# Reading an antibody interface on dynein light chain

The antibody Fv studied here covers a mostly helical surface of dynein light chain, along with some neighbouring loop residues. Acidic and basic side chains lie close together across this patch.

Target sequence: MADDNKSPPPTAREKLDAQIKSADMTDDMQQEAIEVAQEAMGKFSIEKDIAQHIKRTFDDRKGPTWHCIVGRNFGSYVTHETKHFIYFYLGHCAILLFKTQ

Starting Fv: VH: QVQLLESGAVLARPGTSVKISCKASGFSKYYKGYHWVKQRPGQGLEWIGGNRQYDGKLMYDPKFQGRVTITADTSTSTVFMELSSLRSEDTAVYYCARGTTVLLAYWGQGTLVTVSS VL: DIQMTQSPSSLSASVGDRVTITCKASQDIDDRLSWYQQKPEKAPKSLIYYASTLDDGVPSRFSGSGSGTDYTLTISSLQPEDFATYYCLQGNSYPLTFGGGTKVEIK

In silico complex, binder last:
């Protein structure tokens, strides 16, 4: 099946190592979260802009309501919709992405 | 890469209907919603309708509601738009597009519909 | 319906000029604005989404800015291939609505 992604192949842009710390999410959606985060970190340098891009992309592709936190050192405790939670590192950034409602 | 191929130009009489097809070749992992856009000669772009990507709900501009029907055949990757009760102001190029509401990422080549008495 | 007022309706500029096109929404659209380029007798091509994010393959001389109701497309150094009509599209509320277009003519 041909990949019809308008983004360049991952090897054509900066690709940061992803390290999944916790997930309640399908494998395909986990991979999409990582790819969108890599794209966001390639386009934006400010953490809130990175988080905004990830959240908005998931809202528009997967339906509302997603939440995203990007930072280096934070604690979190959240309630999420089943199969719609991932927490991962991408380079030096911790990324929390989850859906409510 | 996705390519959208629309059906050929149509010459129609007022009061009749036209049905335009839009066949996708290739696969879009991220841009699955479909949209139809009208452009009258020398005029701007006008959104007709489409589906909301994440739940499939069909949405129409009220100006076309009641006269337009958008359908899809997933087995052939083809989307259709039928416009009824044609008038002279329906003479236009009709584009299909694929995307979300914030990015119409792929576009067909356009189908000219001419309505003349 | 959200109305998009795009200005100017046309402009003429020389190669190398900085060109600015604006779109004003009748209400806040939360950056859900995209920009498209259309050359004569061709389908539109996407340039920018979410107000400021360049679509893949779009030259860096294109940029988008703005928030709330006021949005801007800028071409930093106009090239001969940029002769086209440009449209904004709001995607915050149905029906989706385009601006009226800006025809950019090269002197």

All structures and outcomes here are computed rather than measured, so real binding may differ.

Binder residues are marked HC (heavy chain) or LC (light chain), and unmarked residues belong to the target. Numbering is sequential along each chain. Each candidate is built on and compared with the incumbent, the best design so far.

## HC Phe27→Leu and HC Gln53→Gly

Q: What follows from shrinking side chains in CDR-H1 and CDR-H2?

A: The pair is predicted to impair binding and is dropped. HC position 27 makes no lasting contact either way, while HC position 53 loses a marginal touch on Arg61. The pose shifts: despite new contacts elsewhere, HC Tyr30 loses its hydrogen bond to Glu35 and its packing against Arg61. Neither swap can be blamed alone.

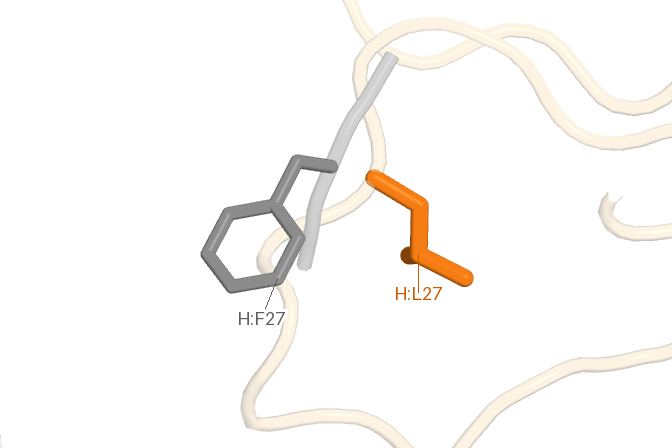
HC Phe27→Leu, with the old binder laid onto the new pose and no target residue in range; close-ups show old side chains gray, new ones orange and target residues blue. These views use one predicted model apiece and draw its polar contacts as dashes; a bond that most other predictions lack is treated as absent in the text.

## HC Tyr30→His, HC Tyr54→Leu and LC Asp55→Gly

Q: What happens when two tyrosines and a CDR-L2 acid give way to smaller residues?

A: Predicted binding is greatly impaired, and the starting design stays. HC Tyr30 normally rests against Glu32 and Arg61 and hydrogen-bonds to Glu35, while HC Tyr54 covers Lys62, Gly63 and Pro64. LC Asp55 has no regular partner. The candidate cannot be placed reliably, so lost aromatic packing is only a plausible cause.

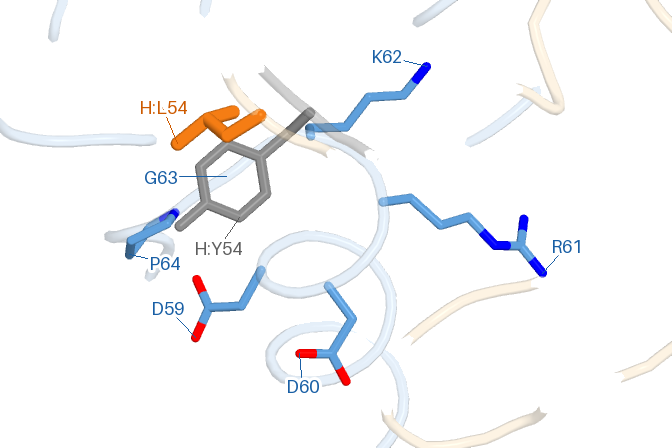
HC Tyr54→Leu, laid onto the earlier pose beside target Asp59 through Pro64.

## HC Phe27→Asp

Q: How does an acid fare in place of this CDR-H1 ring?

A: It is predicted to improve binding, and this candidate becomes the incumbent. Neither the ring nor the carboxylate steadily touches the target, so the contacts do not explain the gain.

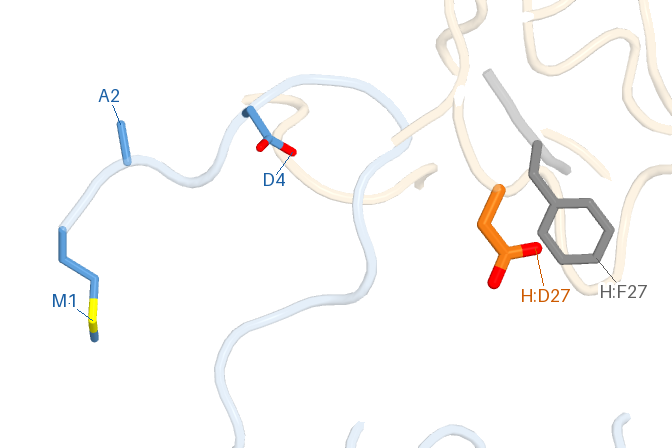
HC Phe27→Asp, with target Met1, Ala2 and Asp4.

## HC Gln53→His and HC Thr100→Arg

Q: What do histidine and arginine do near Asp60?

A: They are predicted to impair binding severely and are discarded. In the incumbent, HC Gln53 grazes Asp60 and Arg61, and HC Thr100 sits against Asp60. No dependable pose emerges after the swaps. Arginine complements an acid in charge, but it may be too long for this spot.

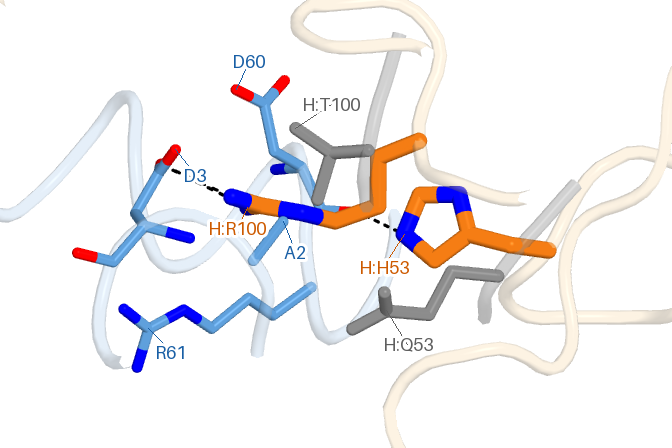
HC Gln53→His and HC Thr100→Arg, with target Ala2, Asp3, Asp60 and Arg61.

## HC Tyr54→Arg, LC Tyr49→Glu and LC Tyr50→Leu

Q: How does trading three tyrosines for a base, an acid and leucine turn out?

A: The trade is predicted to impair binding greatly, so the incumbent holds. Besides the ring over Lys62 to Pro64, it removes LC Tyr49, which hydrogen-bonds to Lys43 and leans on His53. Also gone is LC Tyr50, which lies against Arg56 and Asp60 and hydrogen-bonds to Asp60 and the Arg56 backbone. A leucine side chain cannot make such bonds, though the new pose is too uncertain to interpret.

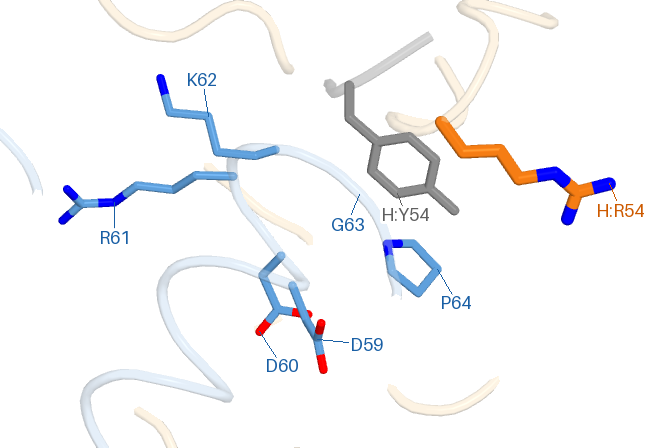
HC Tyr54→Arg, laid onto the earlier pose beside target Asp59 through Pro64.

## HC Tyr54→Gly and LC Arg32→Tyr

Q: What if CDR-H2 gives up a tyrosine and CDR-L1 receives one?

A: A large impairment of binding is predicted, and neither swap is kept. Glycine has no side chain to lay over Lys62 to Pro64, and neutral tyrosine cannot reproduce the salt bridge from LC Arg32 to Asp60. Either loss could matter, but there is no trustworthy pose to inspect.

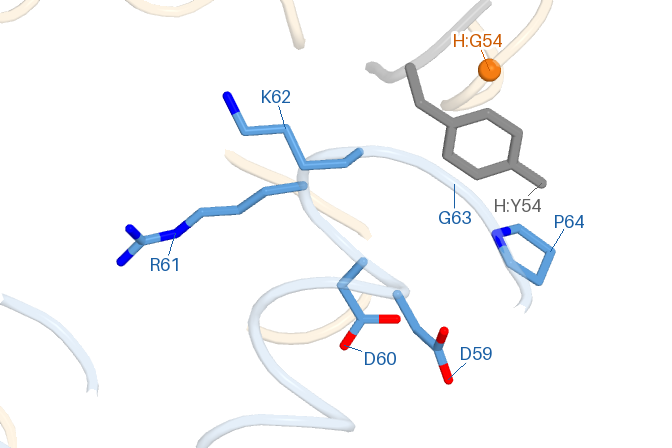
HC Tyr54→Gly, laid onto the earlier pose beside target Asp59 through Pro64.

## HC Tyr54→Trp, HC Leu104→Phe and LC Thr53→Val

Q: What comes of two bulkier side chains and a valine?

A: Together they are predicted to improve binding, and all three carry forward. HC Trp54 covers Lys62, Gly63 and Pro64 as tyrosine does, and its broader ring may suit the backbone that glycine leaves exposed. LC Val53 keeps the packing against Lys43, and HC position 104 remains without a regular contact. LC Asp56 also gains a salt bridge to Lys43. The credit belongs to the set.

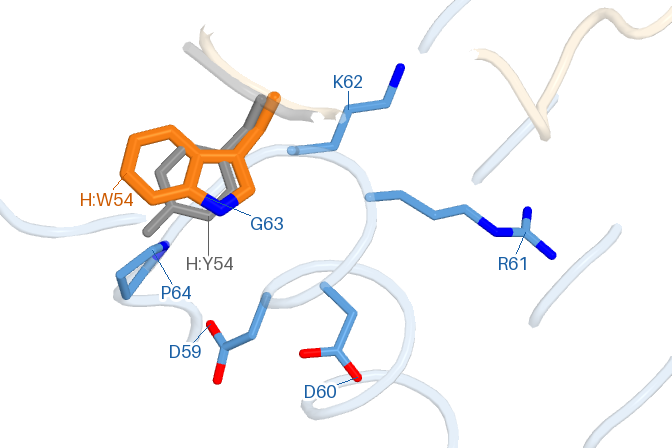
HC Tyr54→Trp, with target Asp59 through Pro64.

## HC Trp54→Asn

Q: How does a small amide compare with the indole?

A: Asparagine is predicted to impair binding, so tryptophan stays. HC Asn54 still meets Lys62 and Gly63 but misses Pro64, suggesting that reach matters. HC Thr100 and HC Val102 gain contacts with Asp60, while LC Tyr50 loses its hydrogen bond to that acid.

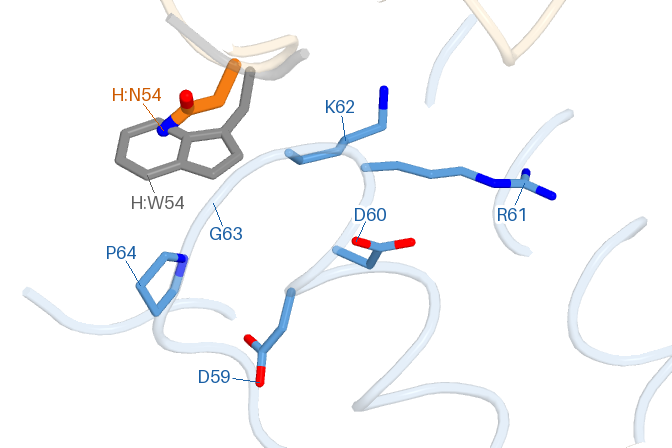
HC Trp54→Asn, with target Asp59 through Pro64.

## HC Tyr31→Val, LC Val53→Asn and LC Asp56→Glu

Q: What is the effect of one CDR-H1 swap alongside two in CDR-L2?

A: This candidate is predicted to impair binding sharply and is set aside. HC position 31 loses its hydrogen bond to Arg61. LC Asn53 leaves Lys43 and only brushes Phe44 and His53. LC Glu56 escapes the like charge of Glu39 but forfeits the Lys43 salt bridge, and LC Tyr50 loses its bond to the Arg56 backbone. The loosened hold on Lys43 probably contributes.

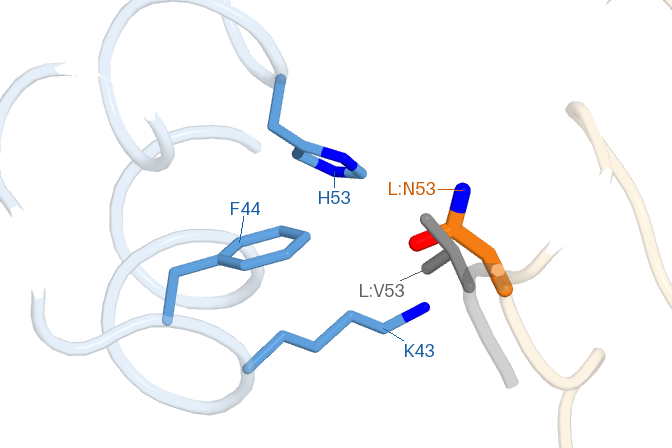
LC Val53→Asn, with target Lys43, Phe44 and His53.

## HC Tyr30→Asp and LC Leu54→Phe

Q: How do an acid in CDR-H1 and a ring in CDR-L2 fare?

A: Modelled binding is greatly impaired, and both are dropped. HC Asp30 forms a salt bridge with Arg61, but puts negative charge beside Glu32 and Glu35, where tyrosine offers packing and a hydrogen bond. Repulsion plausibly outweighs the new bridge. LC Phe54 preserves the backbone hydrogen bond to Lys43, although LC Asp56 loses its salt bridge there.

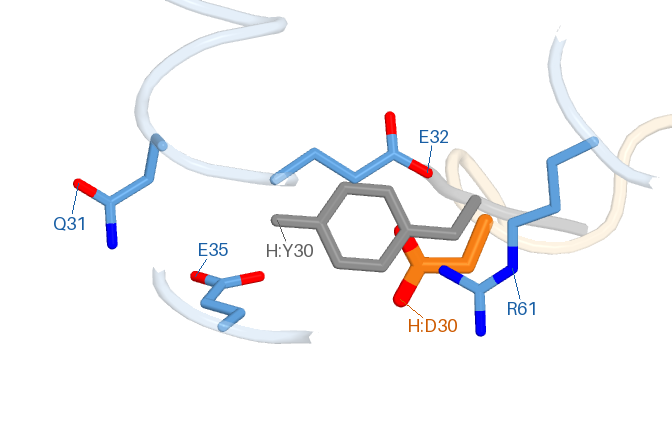
HC Tyr30→Asp, with target Gln31, Glu32, Glu35 and Arg61.

## HC Thr101→Ser and LC Asp55→Ala

Q: What does trimming these CDR-H3 and CDR-L2 side chains do?

A: It is predicted to improve binding, giving a new incumbent. HC position 101 has no lasting contact before or after, and LC position 55 gives up only a faint touch on Lys43. HC Val102 now settles against Asp60, so the benefit may be indirect.

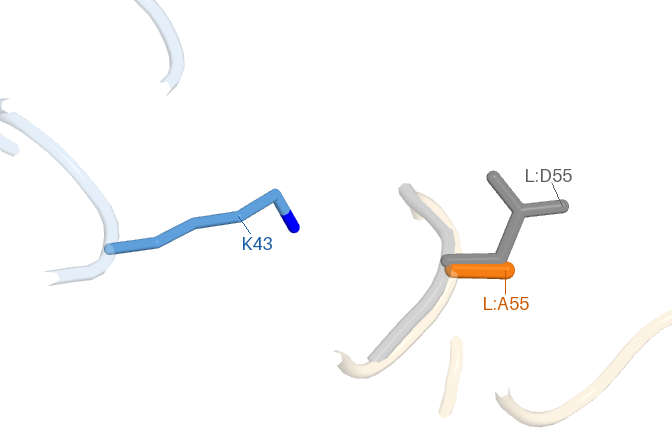
LC Asp55→Ala, with target Lys43.

## HC Val102→Leu

Q: What difference does one more carbon make beside Asp60?

A: Leucine is predicted to impair binding greatly, and valine remains. It still touches Asp60, and HC Thr100 gains a hydrogen bond there. However, Asp60 loses its salt bridge with LC Arg32 and both its hydrogen bond and packing with LC Tyr50. The extra bulk seems to crowd out these partners.

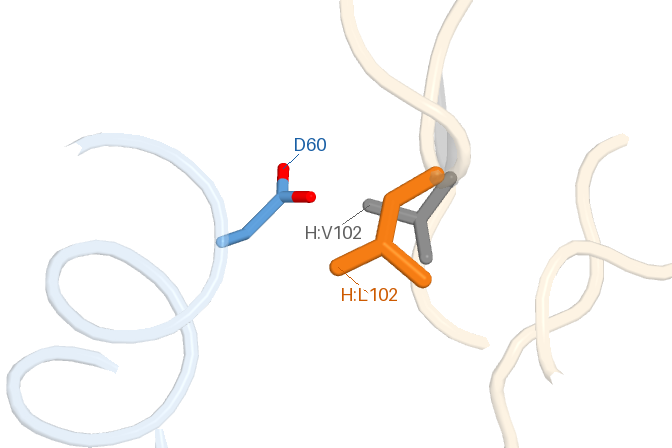
HC Val102→Leu, with target Asp60.

## HC Tyr30→Asn and HC Trp54→Ile

Q: What results when an amide and a branched chain replace two aromatics?

A: Binding is predicted to be severely impaired, and the candidate is rejected. HC Asn30 keeps Arg61 but lets go of Glu32 and Glu35, while HC Ile54 falls short of Pro64. The salt bridge from HC Lys29 to Glu35 and the hydrogen bond from LC Tyr50 to Asp60 also disappear. Both replacements may be too short for their patches.

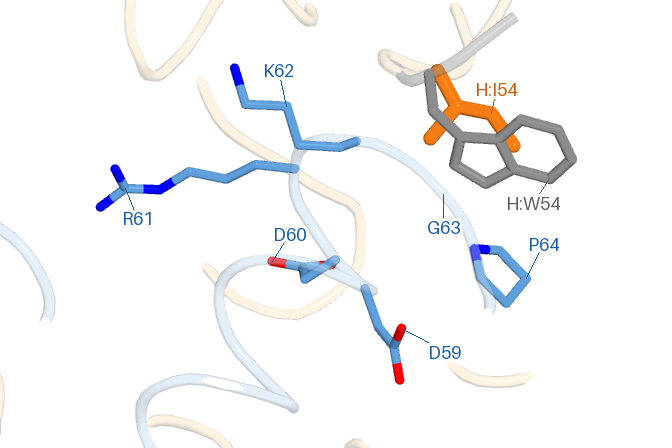
HC Trp54→Ile, with target Asp59 through Pro64.

## HC Val102→Ser

Q: How does a small hydroxyl side chain behave next to Asp60?

A: Predicted binding is about unchanged, so the incumbent keeps valine. Serine replaces packing against Asp60 with a hydrogen bond to it. Elsewhere, LC Tyr50 gains contact with His53 and LC Arg32 nears the like-charged Arg56. Beside the leucine result, this suggests that size matters more here than polarity.

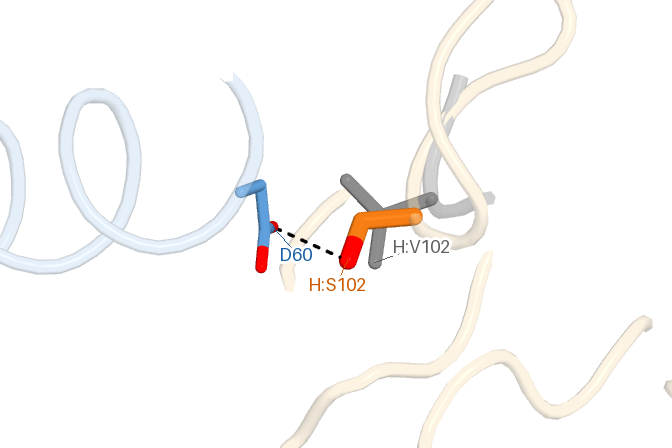
HC Val102→Ser, with target Asp60.

## HC Trp54→Val

Q: What does a compact hydrophobic residue do in place of tryptophan?

A: This swap is predicted to impair binding and is not adopted. Like asparagine and isoleucine, valine touches Lys62 and Gly63 without reaching Pro64. LC Tyr50 also loses its hold on Asp60, though HC Thr100 gains a hydrogen bond there. Hydrophobicity alone apparently cannot replace a broad ring.

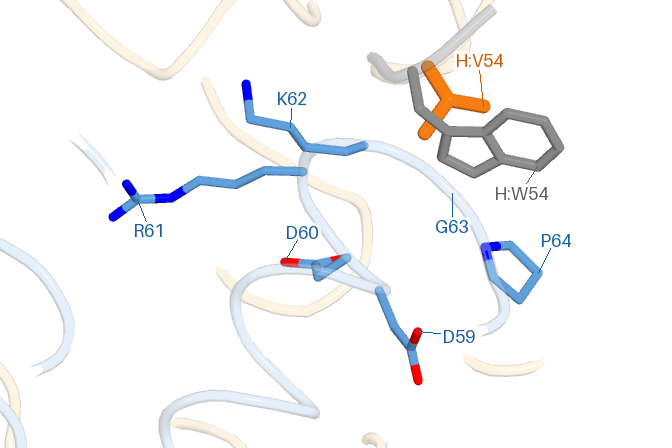
HC Trp54→Val, with target Asp59 through Pro64.

## LC Tyr49→His

Q: What follows from a smaller ring at this framework position?

A: Histidine is predicted to leave binding much the same, and tyrosine is retained. The new ring leaves His53 and only skims Glu39. LC Tyr50 picks up His53, perhaps compensating, although it and HC Val102 stop packing against Asp60.

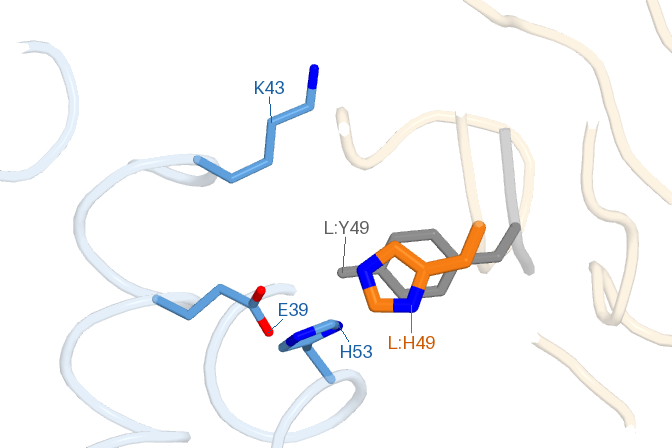
LC Tyr49→His, with target Glu39, Lys43 and His53.

## HC Tyr31→Ile and LC Asp30→Ser

Q: How does a swap in the first CDR of each chain turn out?

A: The two are predicted to improve binding, and both are kept. At HC position 31, a hydrogen bond to Arg61 dwindles to a light touch, and LC position 30 loses its slight contact with Arg56. LC Asp31 loses its salt bridge to Arg56, and HC Val102 and LC Tyr50 lose packing against Asp60. These losses do not explain the improvement.

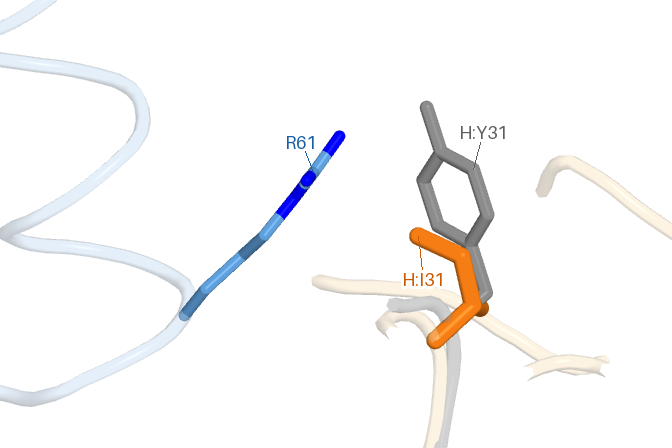
HC Tyr31→Ile, with target Arg61.

## The final design

This last incumbent is the best overall, with predicted binding greatly improved over the start. It carries HC Phe27→Asp, HC Tyr31→Ile, HC Tyr54→Trp, HC Thr101→Ser, HC Leu104→Phe, LC Asp30→Ser, LC Thr53→Val and LC Asp55→Ala.

Final Fv: VH: QVQLLESGAVLARPGTSVKISCKASGDSKYIKGYHWVKQRPGQGLEWIGGNRQWDGKLMYDPKFQGRVTITADTSTSTVFMELSSLRSEDTAVYYCARGTSVLFAYWGQGTLVTVSS VL: DIQMTQSPSSLSASVGDRVTITCKASQDISDRLSWYQQKPEKAPKSLIYYASVLADGVPSRFSGSGSGTDYTLTISSLQPEDFATYYCLQGNSYPLTFGGGTKVEIK

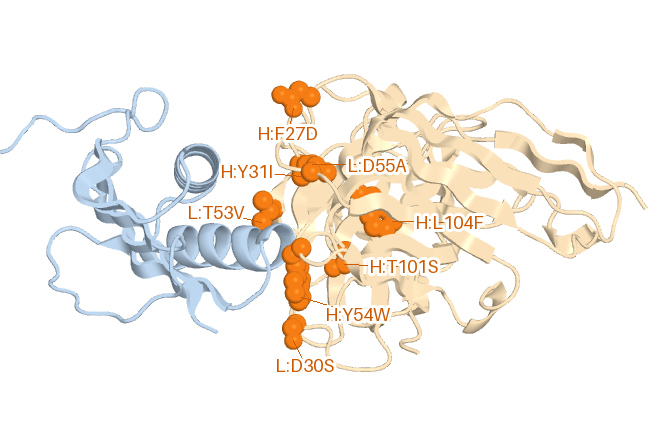
The final complex, with the target pale blue, the binder pale orange and side chains that differ from the start as orange spheres.

## What this target wants from a binder

The predictions favor a broad aromatic at HC position 54, where tryptophan spans Lys62, Gly63 and Pro64. They also favor HC Tyr30 against Glu32, Glu35 and Arg61, though that evidence comes from combined swaps. Next to it, HC Lys29 pairs with Glu35.

Asp60 appears best served by a salt bridge from LC Arg32 and a hydrogen bond from LC Tyr50, with small side chains at HC positions 100 and 102. Lys43 is held by the nonpolar LC Val53, the backbone of LC Leu54 and the short acid LC Asp56.

The predictions argue against short side chains at HC position 54, negative charge beside Glu32 and Glu35, extra CDR-H3 bulk against Asp60, and swaps that strip Lys43 of its partners.